Antibody mutations against a bacterial SseB N-terminal domain

The site on this SseB N-terminal domain-containing protein posed a mixed chemical problem. Its strands and adjoining loop placed aromatic rings and small polar side chains among charges of both signs, so an antibody Fv had to cover greasy surface while satisfying the polar groups beside it. The structures were modeled, and every effect on binding was a prediction rather than a measurement.

Target sequence: MAAFIKQANTYFVALYPQSGGSGRINFYCADDYRLYVIFTEDAASSTNTFNAGTKTGVAYADIVHFPYYIDLARNEKPVNVTFNPDATPPRFVIHSNEPIGEGEM

Starting Fv: VH: QVQLQESGPGLVKPSETLSLTCAVSGYSISKWLYLGWIRQPPGKGLEWIGSIDFDGLTNYNPSLKSRVTISVDTSKNQFSLKLSSVTAADTAVYYCAGDLLEDDGSENWGQGTLVTVSS VL: QSVLTQPPSVSAAPGQKVTISCSGSSSNIGSGSVSWYQQLPGTAPKRLIYDSSKRPSGIPDRFSGSKSGTSATLGITGLQTGDEADYYCGTREPFDIVVFGGGTKLEIK

Folding the sequences together gives this model.
Amino acid sequence: MAAFIKQANTYFVALYPQSGGSGRINFYCADDYRLYVIFTEDAASSTNTFNAGTKTGVAYADIVHFPYYIDLARNEKPVNVTFNPDATPPRFVIHSNEPIGEGEM
Amino acid sequence: QVQLQESGPGLVKPSETLSLTCAVSGYSISKWLYLGWIRQPPGKGLEWIGSIDFDGLTNYNPSLKSRVTISVDTSKNQFSLKLSSVTAADTAVYYCAGDLLEDDGSENWGQGTLVTVSS
Amino acid sequence: QSVLTQPPSVSAAPGQKVTISCSGSSSNIGSGSVSWYQQLPGTAPKRLIYDSSKRPSGIPDRFSGSKSGTSATLGITGLQTGDEADYYCGTREPFDIVVFGGGTKLEIK
């Protein structure tokens, strides 16, 4: 399954104020695709997954990076998600819509 | 074969809490993204009550949200619904489901159980 | 007051074709997939269509689904008396909310 891009239409943010701290960002994308990013202190112990049947990716990120994801989600219009289901493990890129090297100078 | 079975009291008094358990056999509920509850009042349509996802995040029907609690017990391969402060309007057939609206073939429904709210 | 609008009933003769519509919005059908369910009297709903147009194993190809814009359609050809049932569409809205249509009663006359 080749890599493909889906525009994120909206997102959901949760922070869990408990010991250790954790959080989550859900990106709801075109054509019913979803990327759930789980933020923990031990993200390296978890492996990304993608289920083509549910069109759902699950990714894990370190909670210390949570503010960067929020900054991207809040400030980019629109946000895109690239899905790479054939990578091992599956890879996802949350990125801006603006092409690099075009008139954003 | 995957089987879901709702269980709980078939009769609940007004103002009390409706409590149901969905017992699952033939599949680990931890493999579903969502564990959900749906109801259908007699002669009416389907109404989604809410879901709990693989990470414990709950989403509830806004019209019911203040009265709904969904919980999971993975060690028993079961999940539960509590609906507080019931009235006659909560009389319905209640269904549990795994991966409702998901399209990988994992969506499964229970048989349904009628709960009547009556004094 | 269903978020998704279906006609309350449709009717057709055995052997004919019928379509059942489901009208939503850009935030649900317009951006997501649609499922269709058949509910025979006294039974749990049975999924006929998922991902807008796919059939689960065991569902005959005379059942079909499609969507365009903010609307979805269930098609049934070669109607049989056993098709008399209630039919529901379902989809997701943002933040993993599930919505159903009000249901359509199919009468075979």

H: and L: mark the heavy and light chains, each numbered sequentially, and target residues carry no prefix. Each mutant was built on and compared with the working design, the best up to that point.

Mutant 1. With H:L57A in CDR-H2, predicted affinity fell. H:Leu57 had rested against Phe12 and Arg24, and a methyl group probably could not fill that space. The mutant gave no reliable pose to check this against.

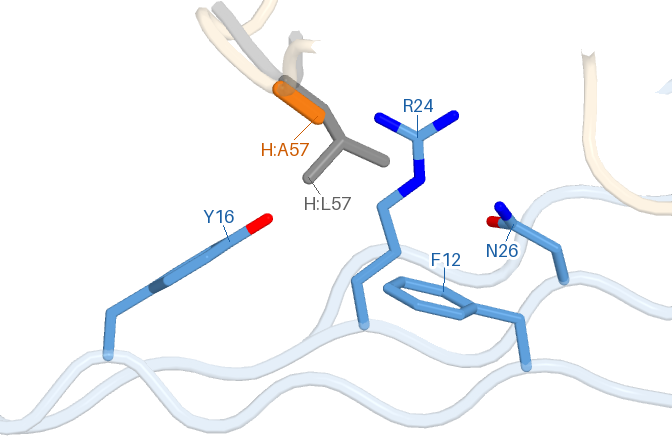
H:L57A is overlaid on the earlier pose near Phe12 and Arg24, with the old side chain gray, the new one orange and target residues blue. Dashes in these pictures mark polar contacts in a single prediction; the text counts only contacts that most of the models share.

Mutant 2. H:D99N/H:D103S in CDR-H3 was expected to enhance affinity. H:Asp103 had only grazed Gly53 and Lys55, whereas serine hydrogen-bonded to the Gly53 backbone. Neither residue at H:99 made a steady contact. A small hydroxyl may have suited the target loop better, but the two mutations were never separated. Both entered the working design.

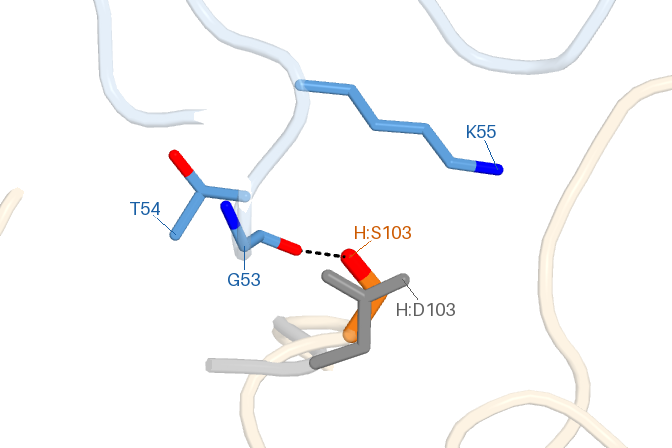
H:D103S is shown beside Gly53, Thr54 and Lys55.

Mutant 3. L:D96E in CDR-L3 was strongly disfavored by the calculation. L:Asp96 had formed a salt bridge with Arg34, hydrogen-bonded to Tyr28 and Tyr36, and packed against Tyr28. Glutamate kept the charge but yielded no dependable pose, suggesting that its extra methylene fitted poorly in these surroundings.

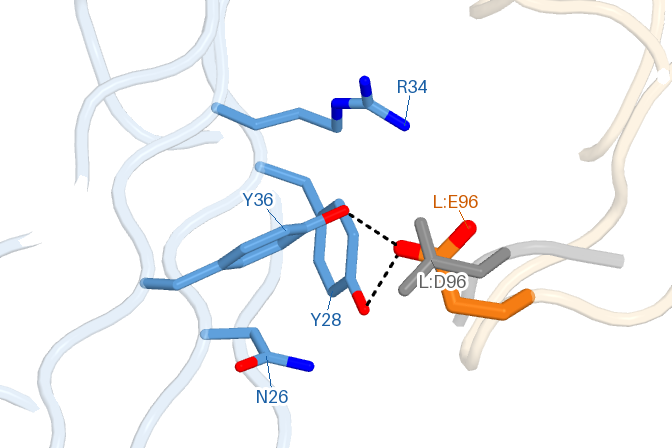
L:D96E is shown with Tyr28, Arg34 and Tyr36.

Mutant 4. Predicted affinity rose with H:W32F in CDR-H1. Neither ring touched the target steadily, so the effect was presumably indirect. The pose shifted: H:Asp55 gained a hydrogen bond and packing with Tyr16, H:Leu33 traded Thr54 for Tyr36, and H:Tyr34 lost its hydrogen bonds to Arg34 and Tyr36. The mutation was kept.

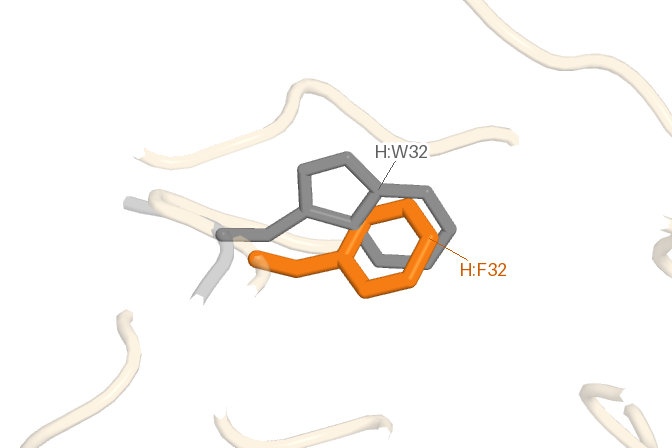
H:W32F is shown with the old binder overlaid on the new pose and no target residue close enough to draw.

Mutant 5. The calculation favored L:G32H in CDR-L1. Glycine had scarcely reached Asp32, while histidine packed against it, plausibly supplying a polar surface suited to an acid. L:Arg92 exchanged hydrogen bonds to Arg34, Tyr36 and Thr56 for a salt bridge with Asp32. New hydrogen bonds joined H:Asn99 to Asn51 and the L:Phe95 backbone to Arg34. This became the working design.

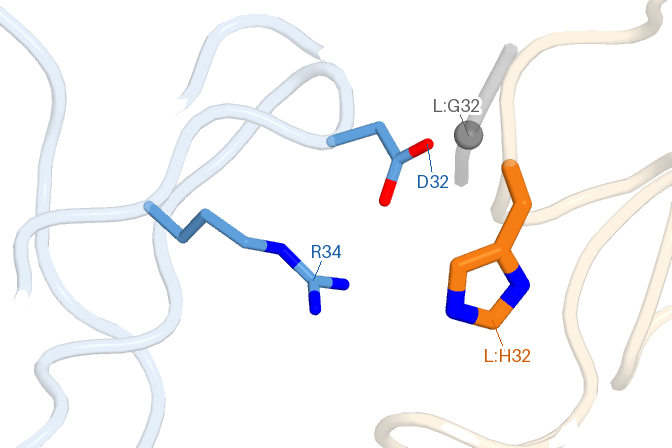
L:G32H is shown next to Asp32 and Arg34.

Mutant 6. L:D51P in CDR-L2 was expected to reduce affinity sharply. L:Asp51 had packed against Lys55 and formed a salt bridge with it. Proline removed the charge and may also have strained the loop, though no trustworthy pose emerged.

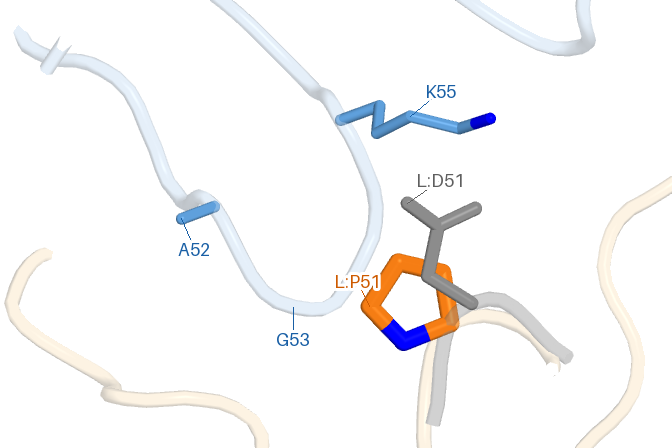
L:D51P is overlaid on the earlier pose near Ala52, Gly53 and Lys55.

Mutant 7. For H:L33I/L:D96N, in CDR-H1 and CDR-L3, predicted affinity fell steeply. Isoleucine retained leucine's contacts with Asn51 and Thr56 but lost Tyr36. Asparagine still hydrogen-bonded to Tyr28, but the Arg34 salt bridge became a neutral hydrogen bond. Altered branching, lost charge or both could have been responsible.

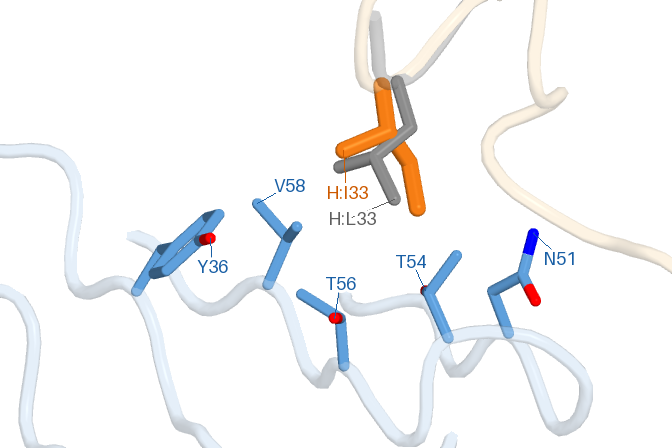
H:L33I is shown with Tyr36, Asn51 and Thr56.

Mutant 8. H:D55N in CDR-H2 was heavily disfavored by the calculation. Aspartate had formed a salt bridge with Arg24 and a hydrogen bond to Tyr16. Asparagine hydrogen-bonded to Arg24 and Asn26, and to Tyr16 through its backbone, but these neutral bonds apparently could not replace the ion pair.

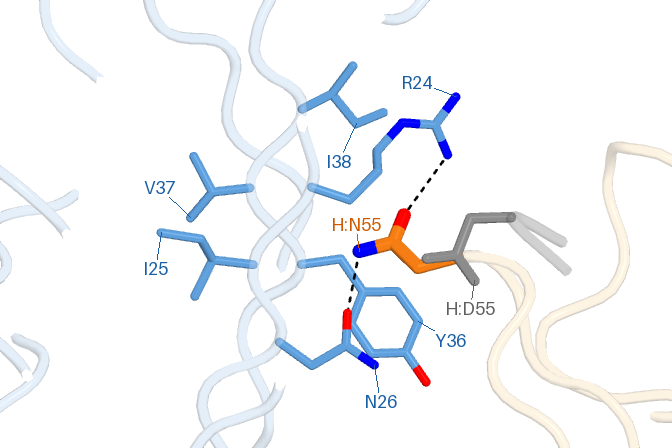
H:D55N is shown near Arg24, Asn26 and Tyr36, with the old binder overlaid on the new pose.

Mutant 9. H:F54Y/H:L57S in CDR-H2 was expected to reduce affinity. The ring at H:54 left Ile38 and Val58 to pack against and hydrogen-bond with Tyr60. Serine gave up leucine's packing on Phe12 and Arg24 for hydrogen bonds to Tyr16 and Arg24. Trading nonpolar contact for polar bonds seemed costly, though neither mutation was isolated.

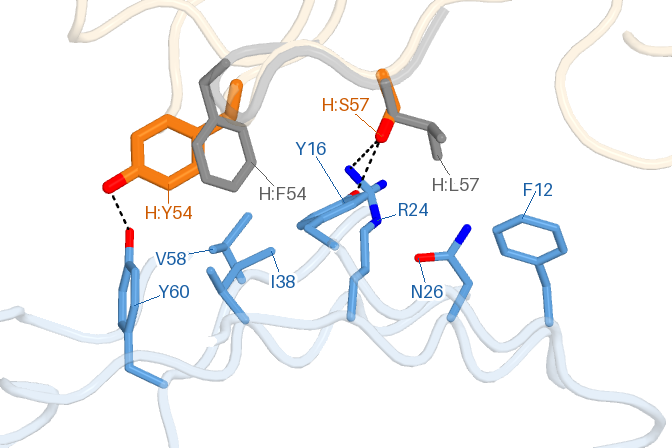
H:F54Y/H:L57S is shown with Phe12, Tyr16, Arg24, Ile38, Val58 and Tyr60.

Mutant 10. Predicted affinity dropped with L:R92I in CDR-L3. Arginine had formed a salt bridge with Asp32 and packed against Arg34 despite their like charges. Isoleucine merely brushed Arg34, so any relief of repulsion was apparently outweighed by the lost contacts.

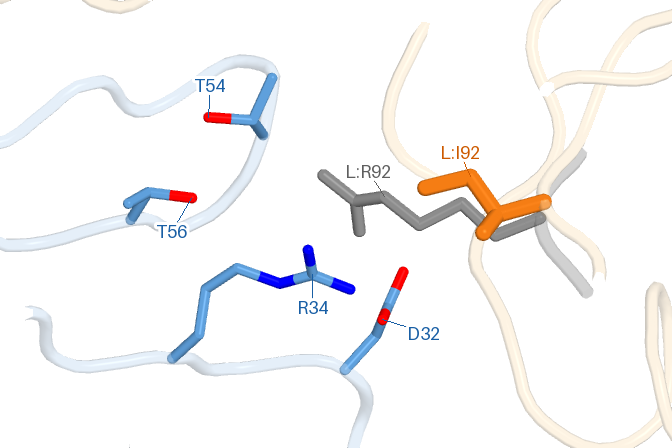
L:R92I is shown near Asp32 and Arg34.

Mutant 11. The calculation strongly disfavored H:L57F/H:N99R, in CDR-H2 and CDR-H3. Leucine had packed against Phe12 and Arg24, and asparagine had hydrogen-bonded to Asn51. Either larger replacement might have crowded the interface, but without a credible pose the cause remained open.

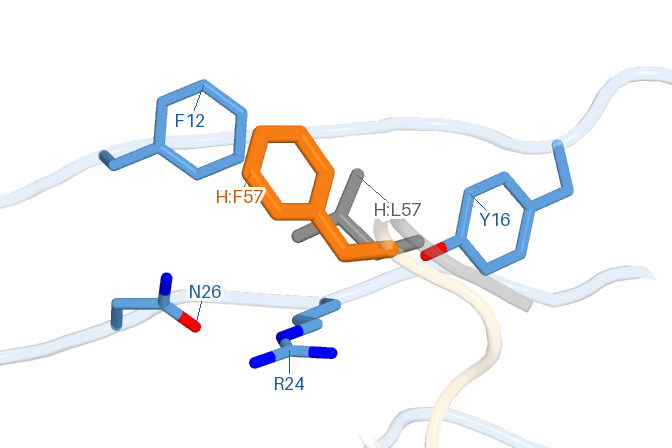
H:L57F is overlaid on the earlier pose near Phe12 and Arg24.

Mutant 12. H:L33D/H:G105H, in CDR-H1 and CDR-H3, was expected to reduce affinity greatly. Aspartate replaced leucine's packing on Tyr36, Asn51 and Thr56 with hydrogen bonds to Asn51 and Thr54. Glycine had grazed Gly53, and histidine found no steady partner. The pose shifted, and H:Asp55 lost its Tyr16 hydrogen bond. A charge at a nonpolar position was a plausible cause, although histidine may have contributed.

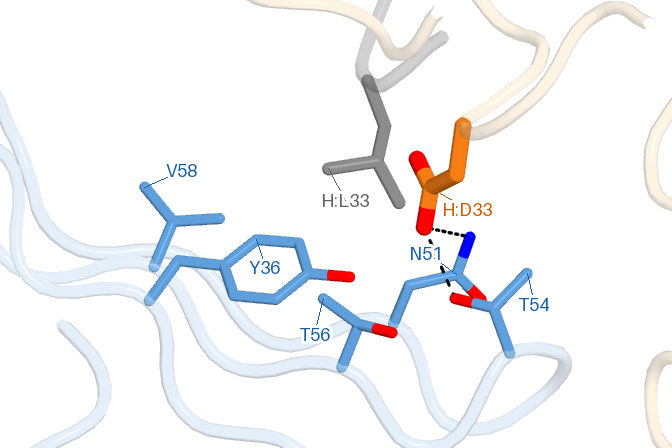
H:L33D is shown with Tyr36, Asn51, Thr54 and Thr56.

Mutant 13. L:F95L in CDR-L3 left predicted affinity essentially unchanged, and it was not adopted. Phenylalanine had packed against Thr10 and Tyr28 and made a backbone hydrogen bond to Arg34, while leucine held no steady contact. Those interactions were perhaps dispensable, or offset by new packing between H:Phe54 and Tyr60.

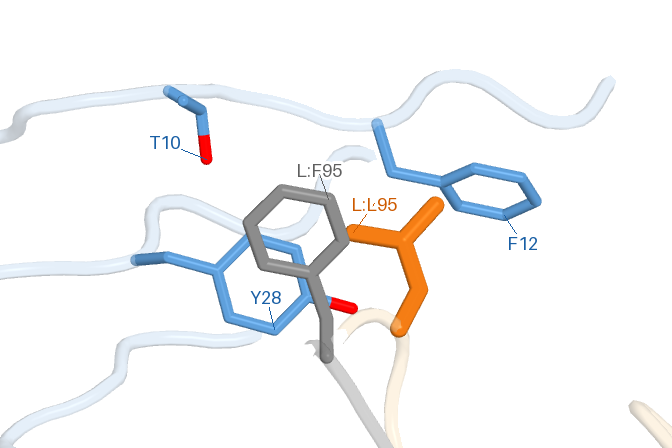
L:F95L is shown near Thr10, Phe12 and Tyr28.

Mutant 14. With L:R92K/L:D96E in CDR-L3, predicted affinity held about level, and the working design stayed. Lysine remained near Arg34 but lacked arginine's salt bridge to Asp32, which gained a hydrogen bond from L:His32. Glutamate kept aspartate's contacts with Arg34 and Tyr28 and added a hydrogen bond to Tyr36. The contrast with mutant 3 suggested that its fit depended on context, whether the lysine or the mutations adopted since.

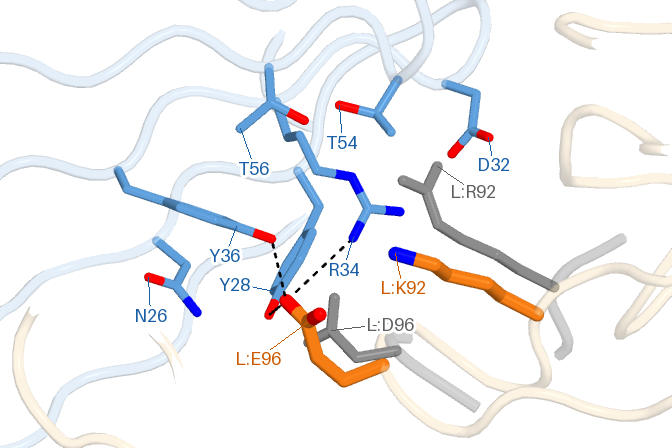
L:R92K/L:D96E is shown with Tyr28, Asp32, Arg34 and Tyr36.

Mutant 15. Predicted affinity fell sharply for L:R92G. Glycine made none of arginine's contacts with Asp32 and Arg34, and both H:Asn99 and L:Phe95 lost hydrogen bonds to the target. Taken with isoleucine and lysine, this suggested that side-chain bulk helped support the loop and that a long, positive residue served best.

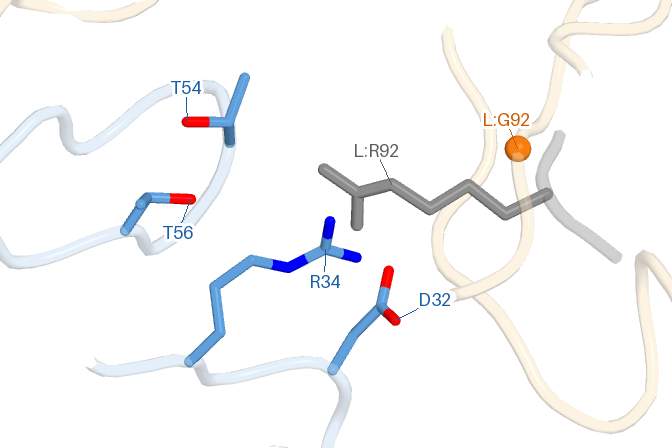
L:R92G is shown near Asp32 and Arg34.

Mutant 16. L:D51Y was strongly disfavored by the calculation. Tyrosine packed against Ala52, Gly53 and Lys55 and hydrogen-bonded to the Ala52 backbone, but the Lys55 salt bridge was gone. As with proline, the missing charge was the likely cost, and broader contact did not repay it.

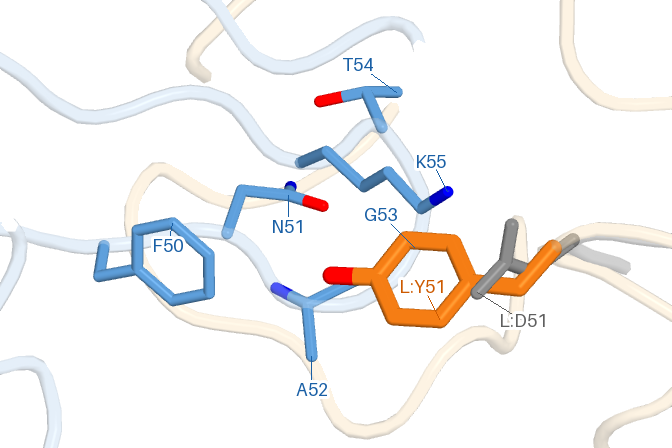
L:D51Y is shown with Ala52, Gly53 and Lys55.

Mutant 17. H:D55L was expected to reduce affinity substantially. Leucine packed against Arg24, Tyr36 and Ile38 but gave up the Arg24 salt bridge and the Tyr16 hydrogen bond. Since both polar and nonpolar neutral replacements fared poorly, this position appeared to need its charge.

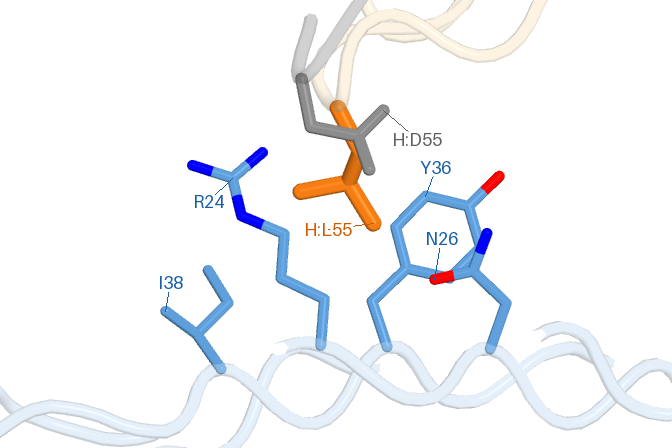
H:D55L is shown near Arg24, Tyr36 and Ile38, with the old binder overlaid on the new pose.

The best design overall was mutant 5, carrying H:W32F/H:D99N/H:D103S/L:G32H. Its interface was modeled with confidence, and its predicted affinity was far above that of the starting Fv.

Final Fv: VH: QVQLQESGPGLVKPSETLSLTCAVSGYSISKFLYLGWIRQPPGKGLEWIGSIDFDGLTNYNPSLKSRVTISVDTSKNQFSLKLSSVTAADTAVYYCAGNLLESDGSENWGQGTLVTVSS VL: QSVLTQPPSVSAAPGQKVTISCSGSSSNIGSHSVSWYQQLPGTAPKRLIYDSSKRPSGIPDRFSGSKSGTSATLGITGLQTGDEADYYCGTREPFDIVVFGGGTKLEIK

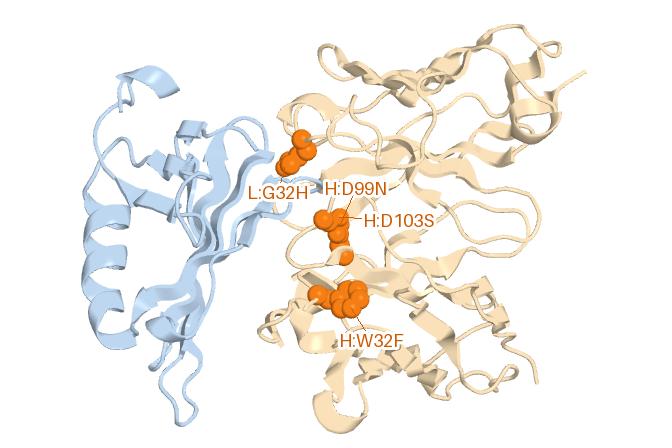
The final complex is shown with the target pale blue, the binder pale orange and the side chains changed from the start as orange spheres.

The predictions favored acids facing the target's basic residues: H:Asp55 at Arg24, alongside the untested H:Asp53, L:Asp51 at Lys55 and, less conclusively, L:Asp96 at Arg34. Near Asp32 they favored histidine at L:32 and a long, positive side chain at L:92. They favored leucine at H:57 over Phe12 and, on evidence from double mutants only, leucine at H:33 over Tyr36 and phenylalanine at H:54 over Ile38 and Val58. The small, neutral pair H:Asn99 and H:Ser103 suited the region from Asn51 to Gly53, phenylalanine at H:32 seemed to help indirectly, and L:95 tolerated leucine. The changes to avoid, by these calculations, were neutralizing the paired acids, cutting H:57 or L:92 down to a small residue, and exchanging salt bridges or nonpolar packing for neutral hydrogen bonds.